# A nanobody against a Vibrio TfoX/Sxy protein

A surface that mixes carboxylates, exposed backbone and aromatic rings sets a binder two tasks at once: it must cover the nonpolar parts while replacing the hydrogen bonds that the polar parts make with water. A TfoX/Sxy family DNA transformation protein from Vibrio presents such a surface to a 118-residue nanobody. Every structure and every effect on binding described here is computed, and none is measured.

Target sequence: MGYSTHVFETFKRLETILSPIGKAQYRSLFFGLSITINDIVIGVITEDLTILIRGTPSTIKNISDLQLPMYSYRKRGVDIRSGYYQLHEHQSSDSETLLNLFEGAYTGQKKVIQANAMAKEASLSQMPNIRSSLARKLREIDIHLPSDLRDTGAVVAFTLLRKKYGSLISESILFKLEAAIRGVHVATLQTSEKSDLKKSYTKYYVNYSFNMFLETCSTS

Starting nanobody: QVQLVESGGGLVRPGGSLRLSCAASGSKIVGYDLGWYRQAPGKQRELVARIDVLGETVYADSVKGRFTISRDNAKNAVYLQMNSLKPEDTAVYYCNALKRTRSPQNYWGQGTQVTVSS

Backbone model:
């Protein structure tokens, strides 16, 4: 994607102005040259040299108070709201104003990223029978979301937890994981269901012969 | 469903080395036994190496000491390092993922060609 020398000169000016925040980098987008610091996109330079700033929940009131219009573009016959807001000429020409606005965008977007990470953690903890300590241990074995746990299954997840943490992982965790996957309280599991889970763990992950498994699964 | 894509195959001289990679998508591999199989023309597909959910490995006798299987659950990938390659190692190499259940589900990649020739 080729941009004019003027777009790159504008980027170089911003790189210098924004250096207190961090080292700026760029990537080509559909509607301009993006500006990133520490992998966070904070703005865009359009082909017509308009400087766009990323809107965030913490900065949107200030953006509205400054009457910065949202940049929109047409793609496949649909108007797309970019989430970036156009700076006026006087703001674009003032280095202190640019630094303050982009620092706001950077800080605001960091908050969004942190909130999304916290929401992911809460998703596991929102499952029945899964408290924050168990959720943390599940993340340590690369199970981050309820869909990851459902896909992995209680017996495999229990096996991996036992491998990592040993006897600290009590047998009751196997039942809590199964009930969580089913979306029910662990108290609703019948004795026969608990017995079946223990048998499956023992058969397939404690006593399992690798050659026996290969024979039952055939190569095709 | 997990989808598997192999890469890293090619032409190599006897005694050379190759590293095969298998990238998984659609599901996390943490819950799967993983393996590499190979098939030479006119022959049945045969086990090369497997690594289970706990990291325990099994190798075919013909590759022991020369090949190493590994898994990286965080990158959702499985690897086969092949050293001291011989002409009889020539085959299409397939990545396999298997879930241990009452109704086991096998998933296969498309294969990658390894040719060992002078």
């Amino acid at each position: 994607m080729g941009y004019s020398t003027h777009v790159f000169e504008t980027f170089k000016r911003l790189e210098t102005i924004l250096s207190p925040i961090g080292k700026a980098q760029y990537r080509s987008l559909f509607f301009g040259l993006s500006i990133t610091i520490n992998d966070i996109v904070i703005g865009v330079i359009t082909e017509d040299l308009t400087i766009l700033i990323r809107g965030t929940p913490s900065t949107i009131k200030n953006i509205s108070d400054l009457q910065l219009p949202m940049y929109s573009y047409r793609k496949r016959g649909v108007d797309i709201r970019s989430g970036y807001y156009q700076l006026h000429e006087h703001q674009s020409s003032d280095s202190e104003t640019l630094l303050n606005l982009f620092e706001g965008a950077y800080t605001g977007q960091k908050k969004v990223i942190q909130a999304n990470a916290m929401a992911k953690e809460a998703s596991l903890s929102q499952m029945p029978n899964i408290r924050s300590s168990l959720a943390r241990k599940l993340r340590e074995i690369d199970i981050h979301l309820p869909s990851d746990l459902r896909d992995t299954g209680a017996v495999v997840a229990f096996t991996l937890l036992r491998k990592k943490y040993g006897s600290l992982i009590s047998e009751s965790i196997l039942f809590k994981l199964e009930a969580a996957i089913r979306g029910v309280h662990v108290a609703t599991l019948q004795t026969s269901e608990k017995s079946d889970l223990k048998k499956s763990y023992t058969k397939y992950y404690v006593n399992y012969s690798f050659n026996m498994f290969l024979e039952t699964c055939s190569t095709s | 469903q997990v989808q598997l894509v192999e890469s890293g195959g090619g032409l190599v001289r006897p005694g050379g080395s190759l590293r095969l990679s298998c990238a998984a998508s659609g599901s996390k591999i943490v819950g799967y036994d993983l393996g590499w199989y190979r098939q030479a023309p006119g022959k049945q597909r045969e086990l090369v190496a497997r690594i289970d959910v706990l990291g325990e490995t099994v190798y075919a006798d013909s590759v022991k000491g020369r090949f190493t299987i590994s898994r990286d659950n965080a990158k959702n990938a499985v690897y086969l390092q092949m050293n001291s390659l011989k002409p009889e190692d020539t085959a299409v190499y397939y990545c396999n993922a298997l879930k241990r259940t009452r109704s086991p589900q096998n998933y296969w990649g498309q294969g990658t060609q390894v040719t060992v020739s002078s």

Numbering is sequential along each chain, without an antibody scheme. Each variant is built on and compared with the template, the best design up to that point. Mutations are always in the binder.

## CDR3 and its neighbours

The first variant has glutamate in place of Leu54, asparagine in place of Lys99 and isoleucine in place of Pro104. Leu54 rests on target Thr159 and Lys163, Lys99 hydrogen-bonds to the backbone of target Asp151, and Pro104 has no stable partner. Predicted affinity decreases sharply. No reliable binding mode emerges, so the loss cannot be traced to one mutation.

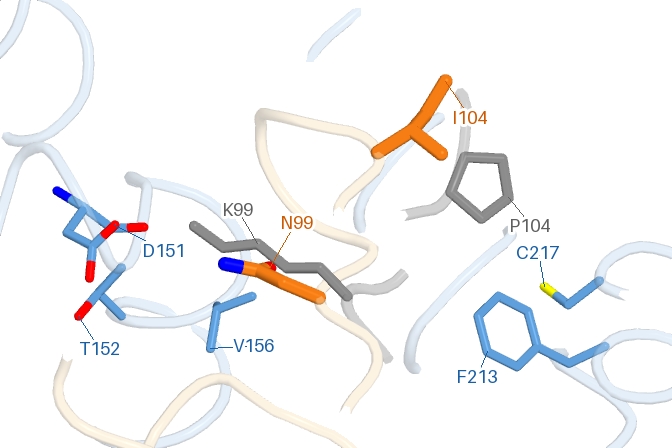
Ile104 and Asn99 are overlaid on the template's pose near target Asp151, Thr152 and Phe213, with old side chains gray, new ones orange and target residues blue. Dashes in these pictures mark polar contacts in a single prediction; some don't hold up in repeat predictions, and the text doesn't count them.

Next comes valine in place of Thr101, which only grazes target Tyr204. This variant comes out ahead in the prediction and becomes the template. The backbone of Val101 hydrogen-bonds to that tyrosine, and binder Leu98 gains contact with target Thr216. Exchanging a hydroxyl for a methyl probably makes the position easier to bury beside the ring.

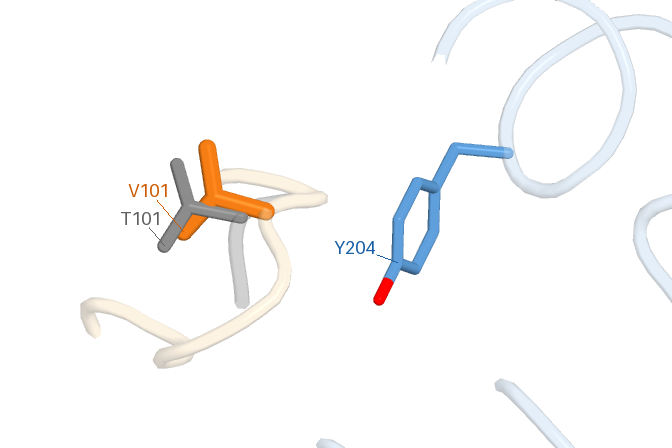
Valine in place of Thr101, beside target Tyr204.

Tyrosine in place of Lys99, the partner of target Asp151's backbone, is paired with glycine in place of Arg102, which brushes target Tyr204. Predicted affinity increases, and both mutations are kept. Tyr99 hydrogen-bonds to the backbone of target Thr152 and lies against that residue and Val156, while Gly102 has no lasting contact. The binder shifts, bringing its Asp52 to target Tyr208 and its Val30 to target Asp142, at the cost of some contacts made by its Lys28, Val53 and Arg100. Tyrosine plausibly suits a spot that is both polar and nonpolar, though glycine's flexibility may also contribute.

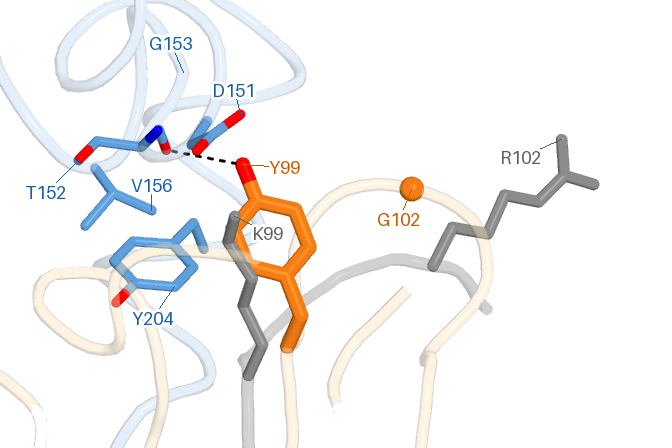
Tyr99 and Gly102, with target Asp151, Thr152, Val156 and Tyr204.

## CDR2 and the target's tyrosines

Aspartate in place of Glu56 shortens a side chain that has no steady hold on the target. Predicted affinity is essentially unchanged, and the template stays. Asp56 also finds no partner, which probably explains the indifference.

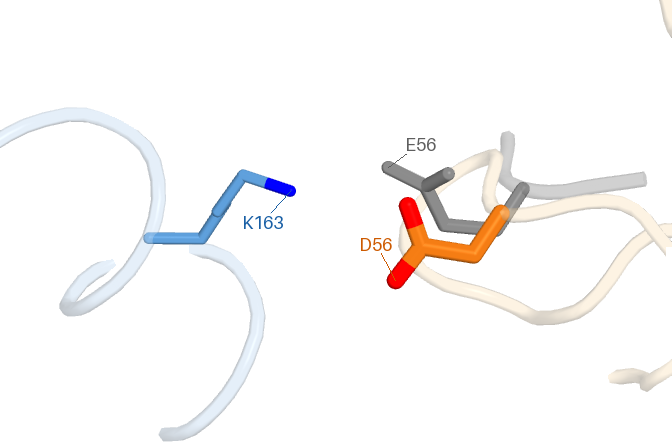
Aspartate in place of Glu56, with target Lys163.

Another variant combines serine in place of Asp52, tryptophan in place of Tyr99 and lysine in place of Val101. The old residues engage target Tyr208, Thr152 and Val156, and Val155 and Tyr204, respectively. It falls far behind in the prediction, with no dependable pose. A bulkier ring or a charge in a nonpolar niche could be responsible, but the three effects are not separated.

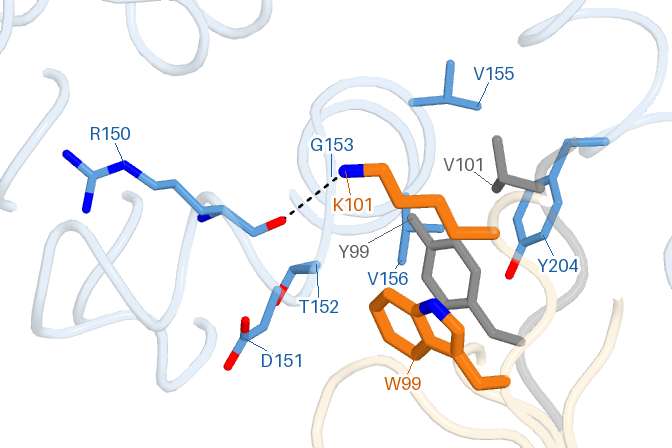
Trp99 and Lys101, with target Thr152, Val155, Val156 and Tyr204.

Phenylalanine in place of Ser27, phenylalanine in place of Leu54 and valine in place of Arg100 come together. Ser27 skims target Asp151, Leu54 leans on target Lys163, and Arg100 lies along target Tyr204 and Tyr208. Predicted affinity decreases steeply. Again the complex is too uncertain to read, although valine would be expected to cover less of the two rings than arginine does.

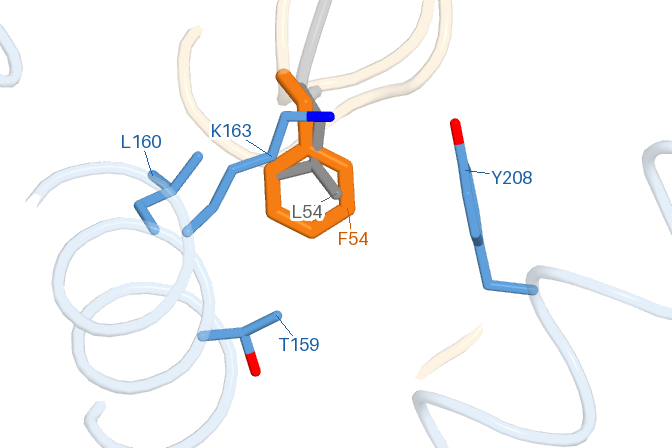
Phenylalanine in place of Leu54, near target Thr159, Leu160, Lys163 and Tyr208.

Asparagine in place of Asp52 removes the charge from a residue that presses against target Tyr208 and hydrogen-bonds to it. Predicted affinity increases, giving a new template. Asn52 makes only glancing contact with the tyrosine, so the contacts do not explain the gain. A neutral amide may cost less to withdraw from water than a carboxylate.

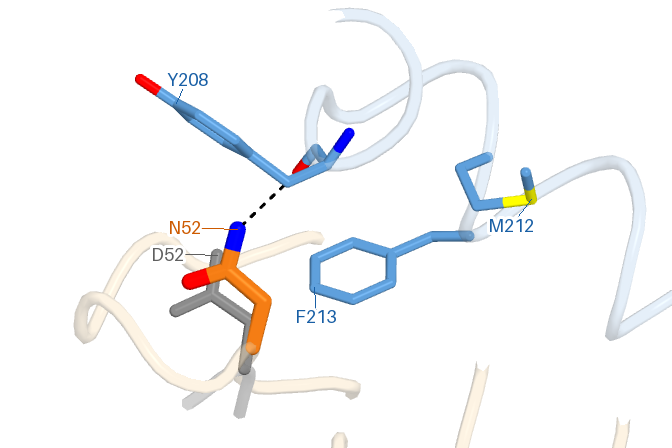
Asparagine in place of Asp52, near target Tyr208, Met212 and Phe213.

## CDR1 and the acidic patch

Arginine in place of Lys28 and isoleucine in place of Val30 are joined by arginine in place of Gln105. Lys28 touches target Asp148, Val30 touches target Asp142, and Gln105 is unengaged. The variant comes out ahead in the prediction, and all three mutations carry forward. In a shifted pose, Arg28 forms a salt bridge with target Asp148 and hydrogen-bonds to the backbone of target Asp142, while its own backbone bonds to target Asp151. Ile30 extends to target Thr152, and Arg105 remains free. Arginine's several hydrogen-bond donors and isoleucine's extra carbon are both likely contributors, though neither is tested alone.

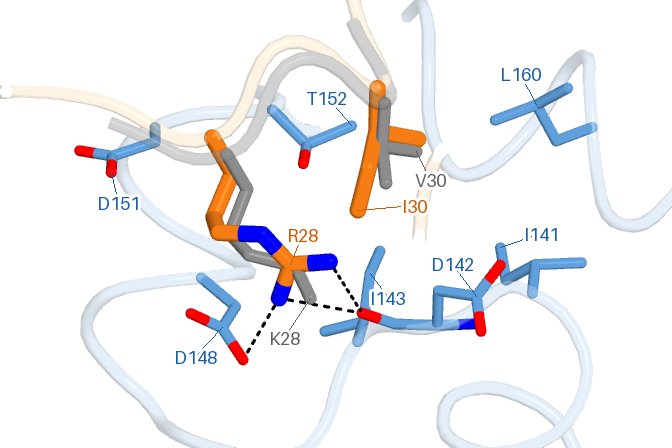
Arg28 and Ile30, with target Asp142, Asp148, Asp151 and Thr152.

The following variant carries leucine in place of Ile30, which meets target Asp142 and Thr152, and tryptophan in place of Val53, which meets target Val156 and Tyr208. A large decrease in predicted affinity follows. Leu30 adds target Ile143 to its contacts and Trp53 adds target Thr159, but the binder moves: its Leu54 leaves target Lys163, and its framework Asn73 leaves target Asp142. The new shapes may pry the surfaces out of register.

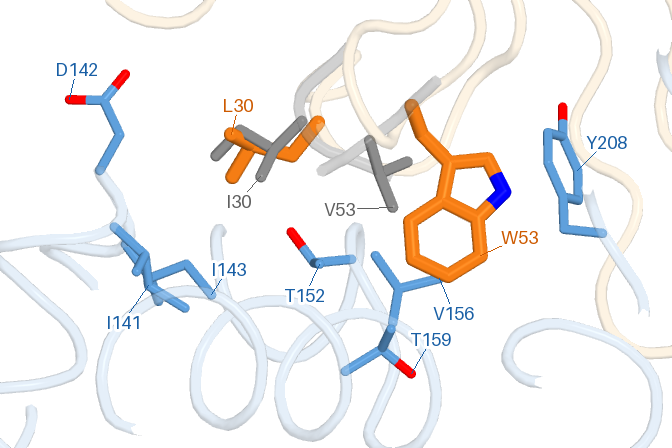
Leu30 and Trp53, with target Asp142, Ile143, Val156, Thr159 and Tyr208.

## The aromatic helix and the rim

Serine in place of Arg50, which just reaches target Met212, accompanies glutamate in place of Arg100, which spans target Tyr204 and Tyr208. This pair comes out behind in the prediction. Neither new residue holds a contact. Uncovering the tyrosines is a likely cost, since their electron-rich faces generally suit a cation better than an anion.

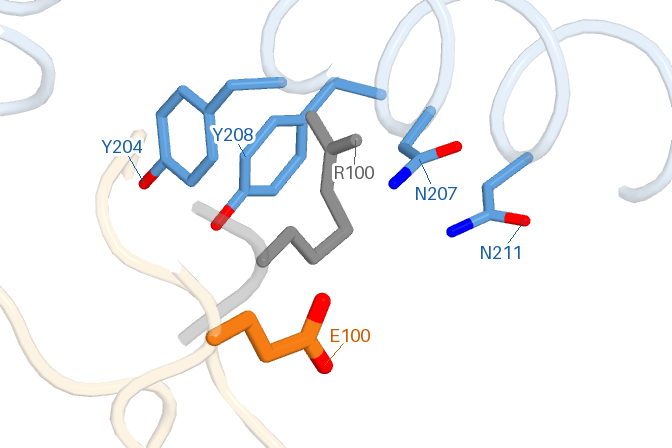
Glutamate in place of Arg100, near target Tyr204 and Tyr208.

Arginine in place of Ser27, now hydrogen-bonded to target Asp151, is combined with leucine in place of Ile51, which grazes target Met212. The prediction finds little difference, and the template is retained. Arg27 forms a salt bridge with the aspartate and Leu51 has no partner. Binder Asn73 gains a hydrogen bond to target Asp142, while binder Ile30 loses target Thr152. The gains and losses may simply cancel.

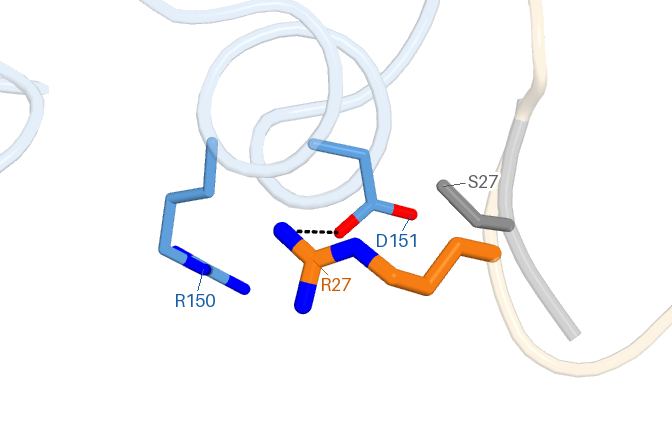
Arginine in place of Ser27, beside target Arg150 and Asp151.

Proline in place of Ser103 stiffens CDR3 at a position with no regular target contact. Predicted affinity holds level, so the mutation is not adopted. Pro103 also stays clear of the target, and a new contact between binder Arg50 and target Thr216 brings no evident benefit.

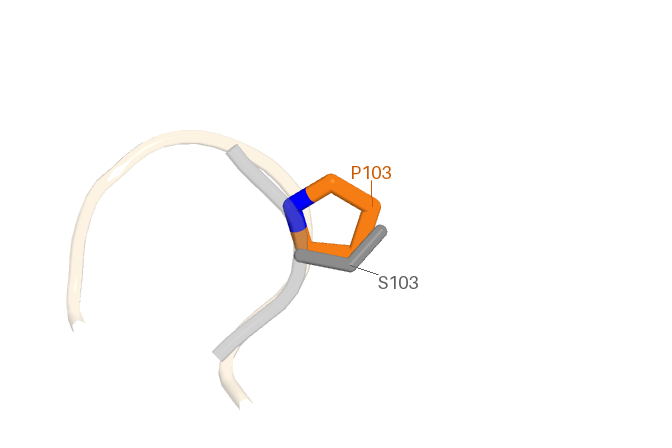
Proline in place of Ser103, with no target residue close enough to show.

Valine in place of Asp33, which lightly touches target Tyr208, is tried with serine in place of Val101, which sits against target Val155 and Tyr204. Predicted affinity decreases. Val33 only brushes target Met212, Ser101 keeps the tyrosine but loses the valine, and binder Arg100 slips off target Tyr204. Serine is probably too small and polar for this niche, although Val33 may share the cost.

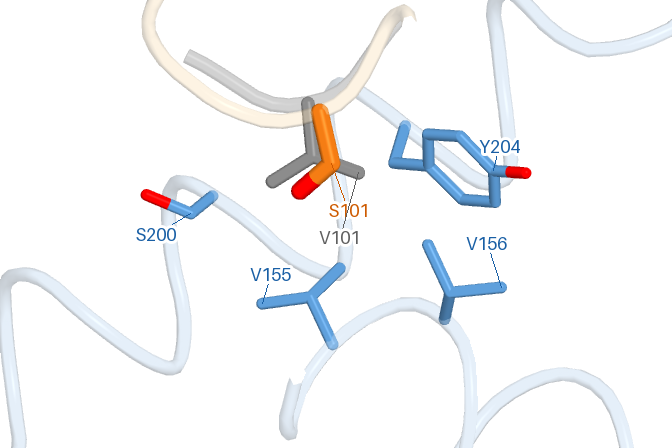
Serine in place of Val101, near target Val155 and Tyr204.

Serine in place of Ile30 and isoleucine in place of Val101 alter the residues lying on target Asp142 and Thr152 and on target Val155 and Tyr204, respectively. The variant ends up far behind in the prediction. Ser30 makes only faint contacts, Ile101 loses target Val155, and binder Arg28 gives up both its salt bridge and its bond to target Asp151. A substantial side chain at position 30 may help seat CDR1, while position 101 may have little spare room.

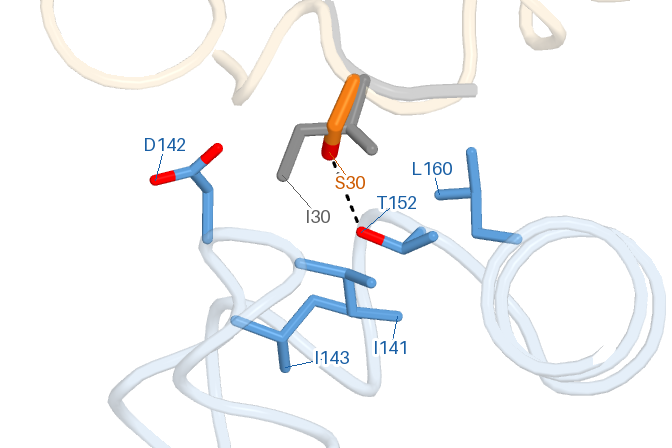
Serine in place of Ile30, among target Ile141, Asp142, Ile143, Thr152 and Leu160.

Lysine in place of Arg105 preserves the charge of a residue that is not engaged with the target. Predicted affinity scarcely moves, and arginine stays. Lys105 is equally unengaged, suggesting that the choice of cation matters little here.

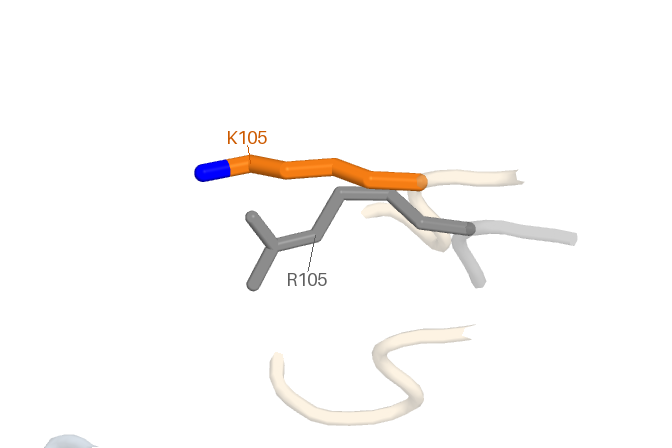
Lysine in place of Arg105, with no target residue near enough to draw.

With proline in place of Arg100, the side chain lying across target Tyr204 and Tyr208 is changed on its own. Predicted affinity decreases. Pro100 keeps only the first of these rings, presumably for lack of reach, and it may also constrain the loop.

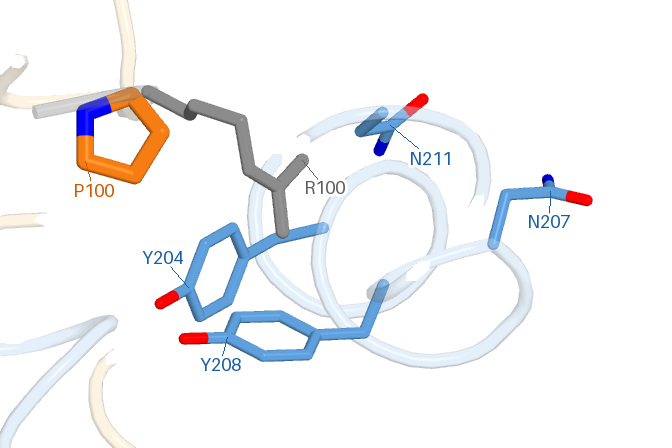
Proline in place of Arg100, near target Tyr204 and Tyr208.

Glutamate in place of Asn52 is paired with histidine in place of Leu54. In the current template, Asn52 hydrogen-bonds to target Tyr208 and touches target Met212, while Leu54 rests on target Lys163 and Tyr208. The variant comes out far behind in the prediction. The binder adopts a different pose, with His54 on target Ser19 and Glu52 unpartnered. Added charge and polarity may make the original site unfavorable.

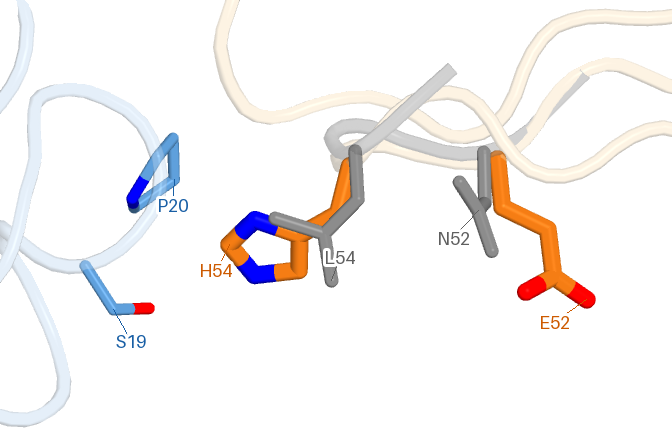
His54 and Glu52 near target Ser19 and Pro20, with the old binder overlaid on the new pose.

## What the surface asks of a binder

The best design is the template that gained Arg28, Ile30 and Arg105, and it also carries the mutations to Asn52, Tyr99, Val101 and Gly102. Its modelled interface is confident, and it comes out far ahead of the starting nanobody in the prediction.

Final nanobody: QVQLVESGGGLVRPGGSLRLSCAASGSRIIGYDLGWYRQAPGKQRELVARINVLGETVYADSVKGRFTISRDNAKNAVYLQMNSLKPEDTAVYYCNALYRVGSPRNYWGQGTQVTVSS

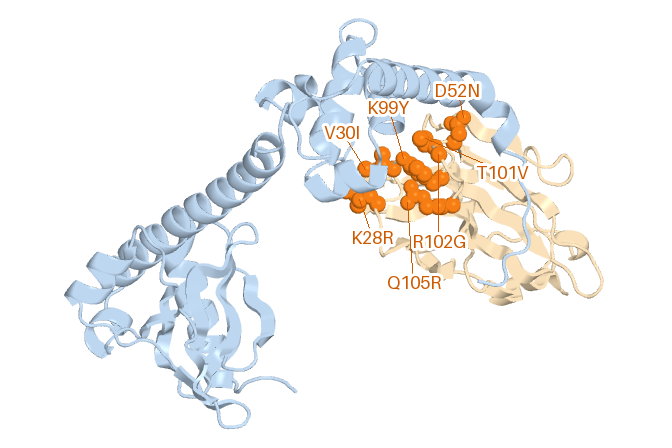
The final complex, with the target pale blue, the binder pale orange and the side chains that differ from the start as orange spheres.

At the target's acidic patch of Asp142, Asp148 and Asp151, the predictions favor a CDR1 with a cation rich in hydrogen-bond donors at position 28 and a branched aliphatic residue at 30. Around target Thr152, Val155 and Val156, they favor tyrosine at binder position 99 and compact valines at 53 and 101. Target Tyr204 and Tyr208 are best served by the long arginine at binder position 100, with a neutral amide at 52 and leucine at 54 flanking the second ring. The evidence is firmest for binder positions 52, 100 and 101, where single mutations change the outcome.

The predictions disfavor shortening binder Arg100. They also disfavor combinations that put carboxylates near the tyrosines, large rings at binder positions 53 or 54, or serine at 30 or 101. The substitutions tried at peripheral positions 56, 103 and 105 make little predicted difference.